User: How does a small binder hold a site that mixes nonpolar patches with charged side chains and exposed backbone? My target is a C_GCAxxG_C_C family protein from Eubacteriales, and I have a 72-residue minibinder.

Target: MLRDRVRDYYLVKDNNCAETTLHAIDDEYHLDLPEEAFKLVAGFGAGLGCGKTCGALCACIAALGKMSVGERAHATPGFKEQCAALVEKFTETLGDTECSALTQKYKKEETRCLDTVMLAADVFEEFAKERNA

Starting binder: LMNWKEVLKAIQSVEDEEAREILEEAYVLWVTGKYKNPEVKERMRKKLKENPEVQKAAKEDPRLRRLVKLFD

Folding the sequences together gives this model.
């Protein structure tokens, strides 16, 4: 299960929520991301540094781009709608997209935002399974 | 497993414009998850079956055949 890949990255390797989520997806789906890719999502942690959009959700969207976009986003039919569908599923499952709200709901003293990252991983895995028939 | 990028490449290689448009519609329904709705699925199934060039393309390319089969 994708959720089983996040604990080590988050708690042992000290990656933030966005880095952790992208690493887990990269490993599970064999995306062969270069190390530089994880630097591109690093700034999404802590809700863009200010409690805004969840870094794990943003990393899921980054992974979706890697999996779907060939030449460019505007030449990828349905890509915007696909991203919106993932956000909708995330919202239905976790209850909010904002880091500040998710922290209030899921954050624990010992594991910080691990539960949020695990739920984000579940959302992504279900989303992908539903579309891989 | 179906690869979204590979299926899109296969669609873009279809020479017949109408067939390509129908296959792109099916592709969008697939990647957005809308194809799971029974009414949407049935309408798309009819469009796919009614176009001879779509059926020809699906016979010739396994990626397109798998896309079309999602609507059976």
């Amino acid at each position: 299960m994708l959720r089983d890949r996040v604990r080590d990255y988050y708690l042992v390797k000290d990656n933030n929520c966005a880095e952790t989520t992208l690493h887990a997806i990269d490993d599970e789906y064999h995306l062969d991301l270069p190390e530089e890719a994880f630097k591109l999502v690093a700034g999404f942690g802590a809700g863009l540094g200010c409690g805004k959009t969840c870094g794990a959700l943003c990393a899921c969207i980054a992974a979706l781009g890697k999996m779907s976009v060939g030449e460019r986003a505007h030449a990828t039919p349905g890509f915007k709608e696909q991203c919106a569908a993932l956000v909708e599923k995330f919202t239905e499952t976790l209850g909010d997209t904002e880091c500040s709200a998710l922290t209030q709901k899921y954050k624990k003293e010992e594991t910080r935002c691990l539960d949020t990252v695990m739920l984000a991983a579940d959302v992504f895995e279900e989303f992908a399974k539903e579309r891989n028939a | 497993l179906m690869n979204w990028k590979e299926v899109l490449k296969a669609i873009q290689s279809v020479e017949d414009e109408e067939a390509r448009e129908i296959l792109e519609e099916a592709y969008v329904l697939w990647v957005t998850g809308k194809y799971k709705n029974p009414e949407v699925k049935e309408r798309m199934r009819k469009k796919l079956k009614e176009n001879p060039e779509v059926q020809k393309a699906a016979k010739e390319d396994p990626r397109l055949r798998r896309l079309v089969k999602l609507f059976d």

Advisor: It has to cover the nonpolar patches while leaving buried polar groups with hydrogen-bond partners. All structures and binding changes discussed here are computed, not measured. Each design makes replacements in the incumbent, the best binder so far.

User: Take M2Y/Q12M/W30R/Y35Q. Binder Met2 hydrogen-bonds through its backbone to target Asn132, and Gln12 grazes target Ala75. Binder Trp30 and Tyr35 bond to the target backbone at Arg131 and Glu130.

Advisor: Predicted binding is sharply reduced, and no reliable complex emerges. Arginine beside target Arg131 could be repelled, but no single replacement can be blamed.

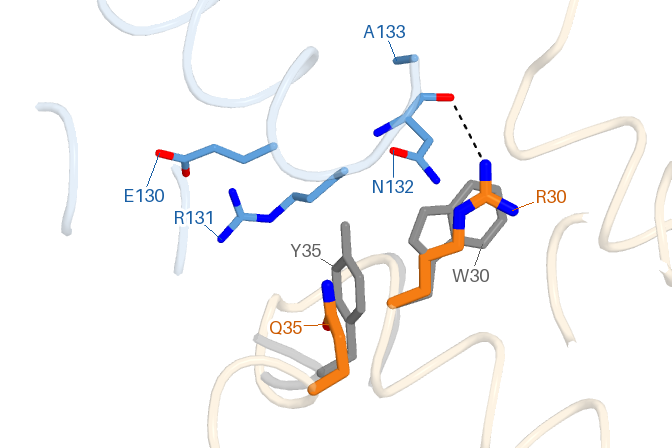
W30R and Y35Q near target Glu130, Arg131 and Asn132, with old side chains gray, new ones orange and target residues blue. The close-ups each come from a single predicted structure, whose polar contacts are dashed; some don't hold up in repeat predictions, and the text doesn't count them.

User: What about K5W/Q12I/W30Y/V31Q? Besides the Gln12 and Trp30 contacts, this involves binder Lys5, bonded to the backbone of target Lys66, and binder Val31, resting on target Gln82.

Advisor: It scores far below the incumbent, with its placement uncertain. Changing anchors on both contacting helices may be too disruptive.

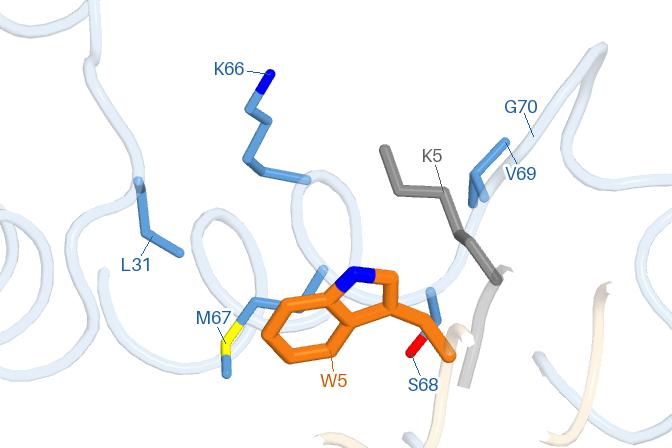
K5W beside target Lys66, Met67, Ser68 and Val69.

User: And R63D? Binder Arg63, in helix 5, has no lasting target contact.

Advisor: Predicted binding is essentially unchanged, so the incumbent stays. Aspartate makes no steady contact either, which probably explains why reversing the charge matters little.

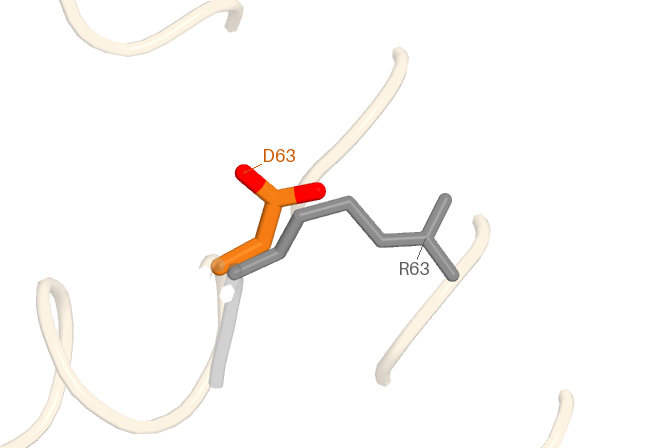
R63D, with no target residue near enough to draw.

User: G33V alters a binder loop glycine that just brushes target Arg131.

Advisor: The modelled interface deteriorates badly, leaving no dependable docking. Glycine permits backbone angles that valine resists, so the loop may lose its shape.

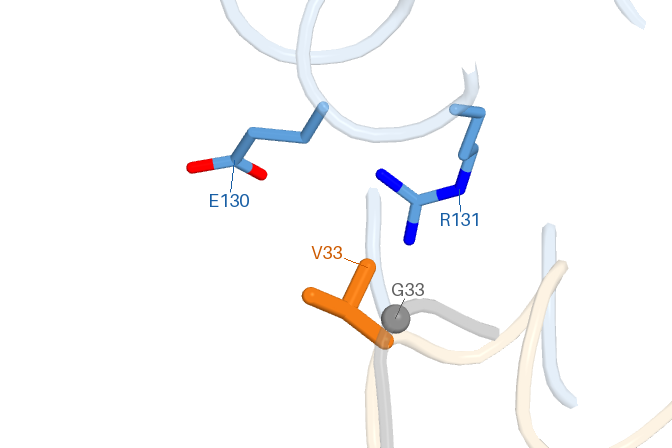
G33V near target Glu130 and Arg131.

User: How does L1S fare? Binder Leu1 only skims target Asn132.

Advisor: Predicted binding is improved, and this becomes the incumbent. Ser1 lies against target Ala133, binder Met2 gains a backbone-to-backbone bond with target Asn132, and binder Trp4 adds packing on target Ala133 and a bond to the Arg131 backbone. A smaller residue plausibly lets the two chain ends settle together.

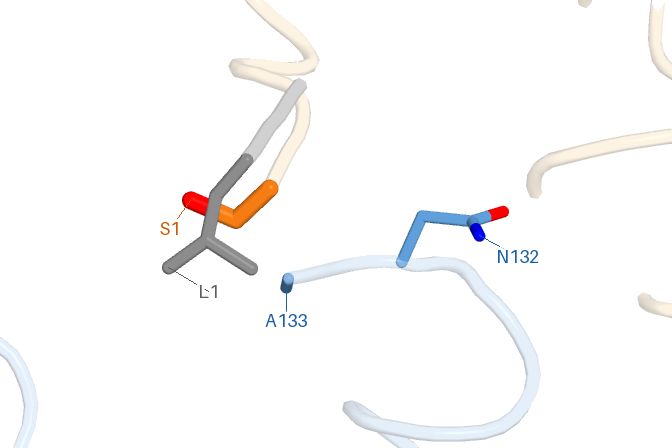
L1S beside target Asn132 and Ala133.

User: Consider V31S. Binder Val31, in helix 2, leans on target Gln82 and bonds through its backbone to target Arg131.

Advisor: This scores below the incumbent. Ser31 keeps those contacts and adds a backbone bond to target Gln82, but binder Trp4 and Trp30 lose bonds to target Arg131 and Asn132, respectively. Valine's branched bulk may help seat its neighbours.

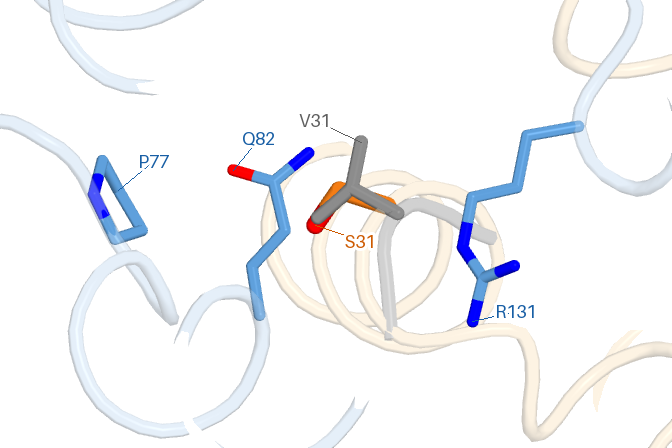
V31S among target Pro77, Gln82 and Arg131.

User: What of S1L/K5L/Y27M/K36H? Binder Ser1 touches target Ala133, Lys5 bonds to target Lys66, Tyr27 grazes target Pro77, and Lys36 rests on target Glu130.

Advisor: Predicted binding is greatly reduced. Leu1 shifts to target Tyr29, Leu5 keeps the lysine's packing without its bond, and Met27 has no steady partner. Although His36 bonds to the target's Glu130 backbone, binder Met2, Trp4 and Trp30 lose bonds to target Arg131 and Asn132. Restoring Leu1 may contribute, though it is not isolated here.

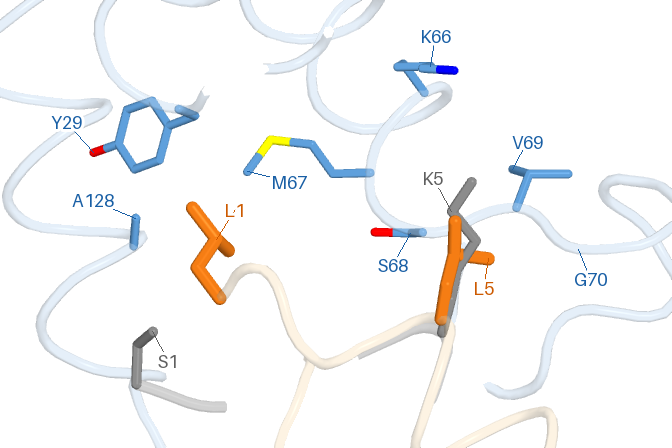
K5L and S1L with target Tyr29, Lys66, Met67 and Ser68.

User: And S1L/V28M/Y35F/L48I? Alongside Ser1 on target Ala133, binder Val28 covers target Pro77 and Gly78, Tyr35 bonds to target Glu130, and Leu48 has no steady partner.

Advisor: The design falls far below the incumbent and has no trustworthy position on the target. Methionine might crowd the target loop, but the effects cannot be separated.

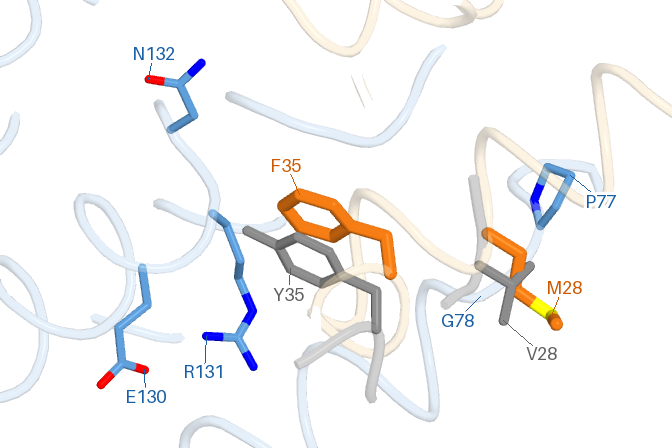
V28M and Y35F near target Pro77, Gly78 and Glu130.

User: W4F changes helix 1, where binder Trp4 packs against target Leu64, Met67, Arg131 and Ala133 and bonds to the Arg131 backbone.

Advisor: The modelled interface improves, making this the incumbent. Phe4 sits among target Met67, Ser68, Arg131 and Ala133. The tryptophan's bond goes, as does binder Trp30's bond to target Asn132, so the gain presumably comes from the smaller ring fitting better.

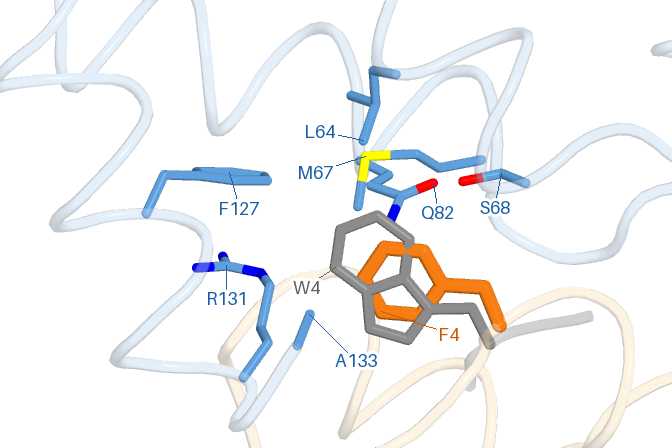
W4F among target Leu64, Met67, Ser68, Arg131 and Ala133.

User: How about Q12R/Y27L/V28A/V31T? Binder Gln12 brushes target Ala75, Tyr27 and Val28 both lie on target Pro77, and Val31 meets target Gln82.

Advisor: Predicted binding is heavily reduced, with no convincing binding mode. Shrinking both residues over target Pro77 could leave it poorly covered, although any of the replacements may contribute.

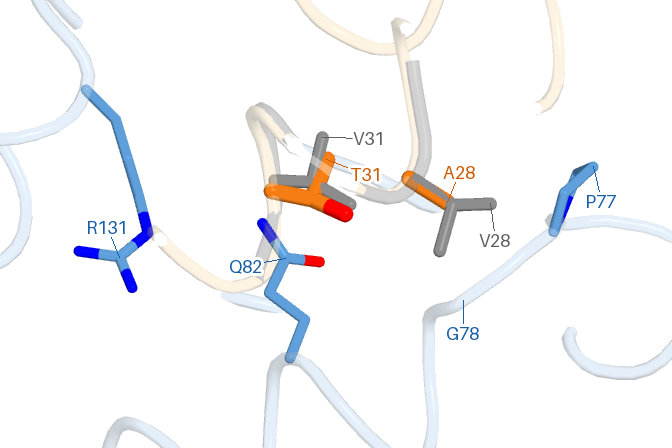
V31T and V28A laid onto the earlier design's pose, near target Pro77, Gly78 and Gln82.

User: Y27F removes just the hydroxyl from binder Tyr27, which lies against target Pro77.

Advisor: It scores below the incumbent. Phe27 only grazes the proline. The hydroxyl may help position the ring, though no bond from it to the target is seen.

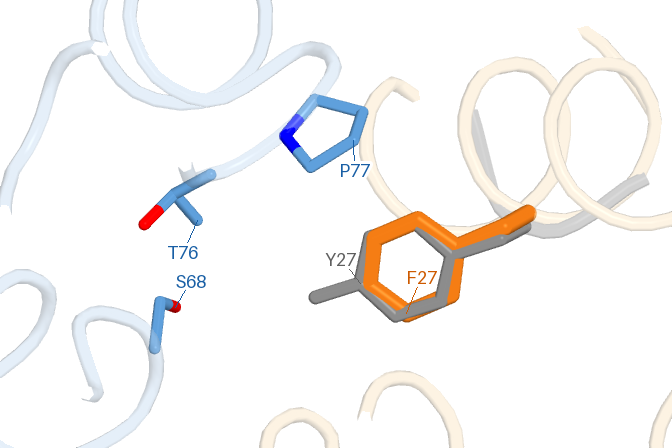
Y27F near target Ser68, Thr76 and Pro77.

User: Consider M2S/Y27L/V28L/V31H. Binder Met2 pairs backbones with target Asn132, Tyr27 and Val28 cover target Pro77, and Val31 touches target Gln82.

Advisor: The modelled interface deteriorates severely, and the binder cannot be placed reliably. Larger side chains at binder positions 28 and 31 might hold helix 2 off the target, but neither is tested alone.

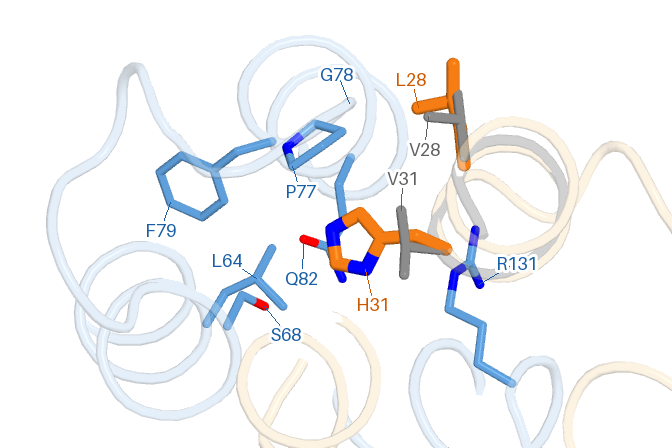
V31H and V28L laid onto the earlier design's pose, near target Pro77, Gly78, Gln82 and Arg131.

User: What does E24T/V31T/Y35F/K59E do? Binder Glu24 skims target Pro77, Val31 rests on target Gln82, Tyr35 bonds to the target's Glu130 backbone, and Lys59 has no lasting contact.

Advisor: Predicted binding is improved, and all four replacements join the incumbent. Thr24 packs against target Pro77, and Thr31 adds a backbone bond to target Gln82. Phe35 hardly reaches target Glu130, whose backbone now bonds to binder Lys36, while Glu59 stays uninvolved. Unlike serine, threonine keeps valine's branching, which may suit position 31. Still, none earns individual credit, and V31T and Y35F each also appear in a much poorer design.

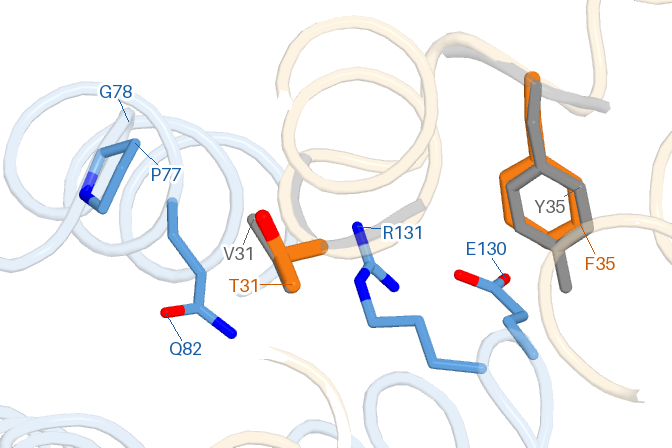
V31T and Y35F near target Gln82, Glu130 and Arg131.

User: And K5H? Binder Lys5 runs along target Met67, Ser68 and Val69 and bonds to the backbone of target Lys66, despite their like charges.

Advisor: Here predicted binding is reduced. His5 trades those contacts for a backbone bond with target Met67 and packing on Gly70, while binder Phe4 picks up target Leu64. Lysine's reach and bonding tip seem to outweigh any repulsion.

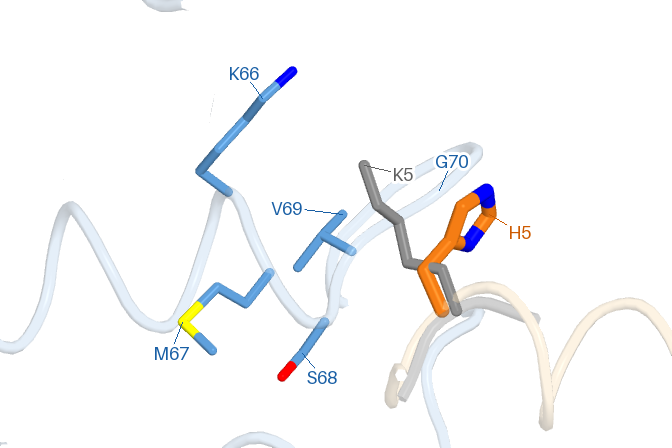
K5H beside target Lys66, Met67 and Gly70.

User: F4I replaces the binder ring sitting among target Met67, Ser68, Arg131 and Ala133.

Advisor: That design scores far below the incumbent. Ile4 retains only target Ser68. Binder Tyr27 gains packing on target Pro77, but Thr31 and Lys36 lose their bonds to target Gln82 and Glu130. An aromatic ring apparently spans this pocket in a way isoleucine cannot.

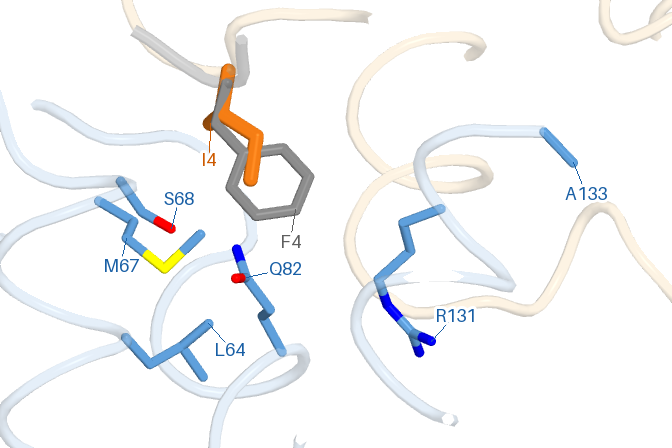
F4I among target Met67, Ser68, Arg131 and Ala133.

User: What about F4V/L8E/G33H/F35L? Binder Phe4 fills that pocket, Leu8 covers target Thr76 and Pro77, and Gly33 and Phe35 brush target Arg131 and Glu130.

Advisor: Predicted binding is drastically reduced, and the arrangement becomes uncertain. Losing the ring or the glycine fits the earlier single replacements, and burying glutamate could add a cost, but the shares are unknown.

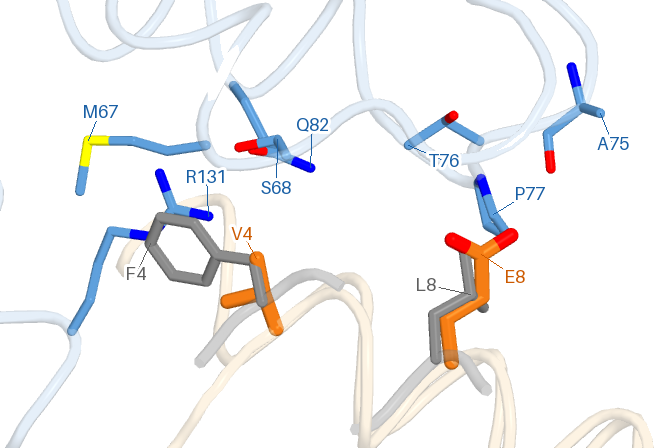
F4V and L8E near target Met67, Ser68, Thr76 and Pro77.

User: Take S1A/K5R/Q12H/G33R. Binder Ser1 meets target Ala133, Lys5 bonds to target Lys66, and Gln12 and Gly33 graze target Ala75 and Arg131.

Advisor: The modelled interface deteriorates greatly, with no credible complex. Replacing Gly33 is a suspect, given G33V, though the other changes may matter too.

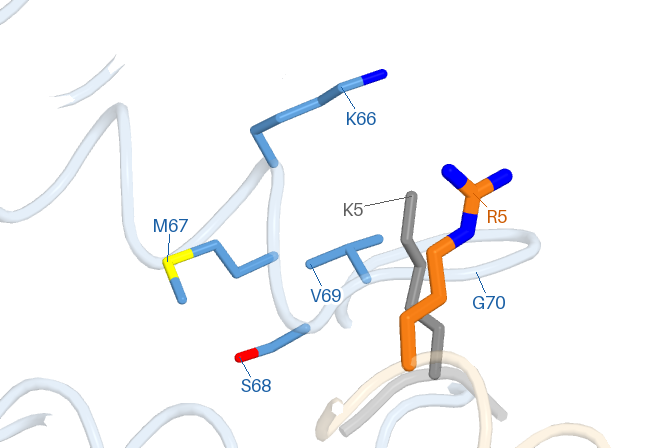
K5R beside target Lys66, Met67, Ser68 and Val69.

User: And P62E? Binder Pro62, in helix 5, makes no steady target contact.

Advisor: Predicted binding is about the same, and the incumbent stands. Glu62 also stays clear of the target, so the replacement probably has little to act on.

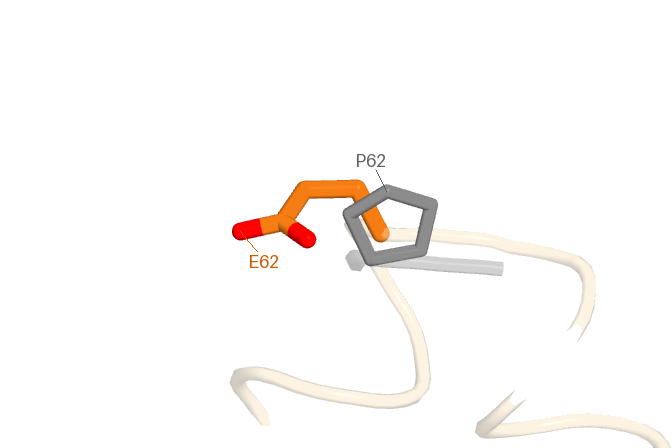
P62E, with no target residue within drawing range.

User: Which design is best overall, and what does this target want?

Advisor: The best carries L1S/W4F/E24T/V31T/Y35F/K59E. It scores far above the start, and its modelled interface is confident.

Final binder: SMNFKEVLKAIQSVEDEEAREILTEAYVLWTTGKFKNPEVKERMRKKLKENPEVQKAAEEDPRLRRLVKLFD

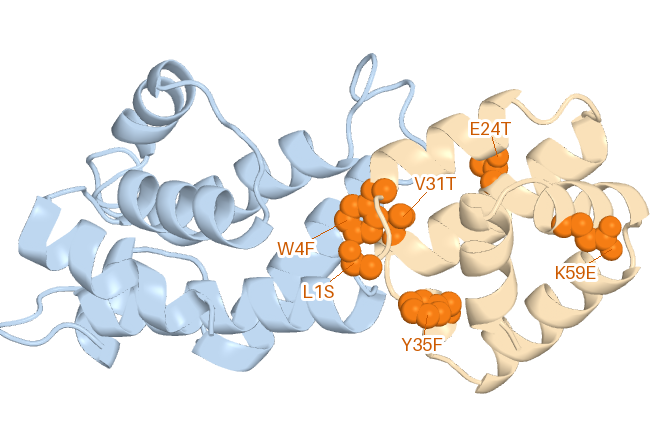
The final complex, with the target pale blue, the binder pale orange and side chains that differ from the start as orange spheres.

The predictions favor a small serine at binder position 1, beside target Ala133, and an aromatic ring at 4, preferably phenylalanine, between target Met67 and Arg131. They favor lysine at binder position 5, reaching the target's Lys66 backbone, and a compact branched residue, valine or threonine, at 31 against target Gln82.

Binder Leu8, Thr24 and Val28 cover the target loop around Pro77, while Met2, Trp30, Thr32 and Lys36 hydrogen-bond along target Glu130 to Asn132, though none is tested alone. The predictions also favor keeping binder Tyr27 and Gly33, and avoiding isoleucine at 4, histidine at 5 and serine at 31. Changing several interface residues together usually fares badly, whereas the charge changes at binder positions 62 and 63 make little predicted difference.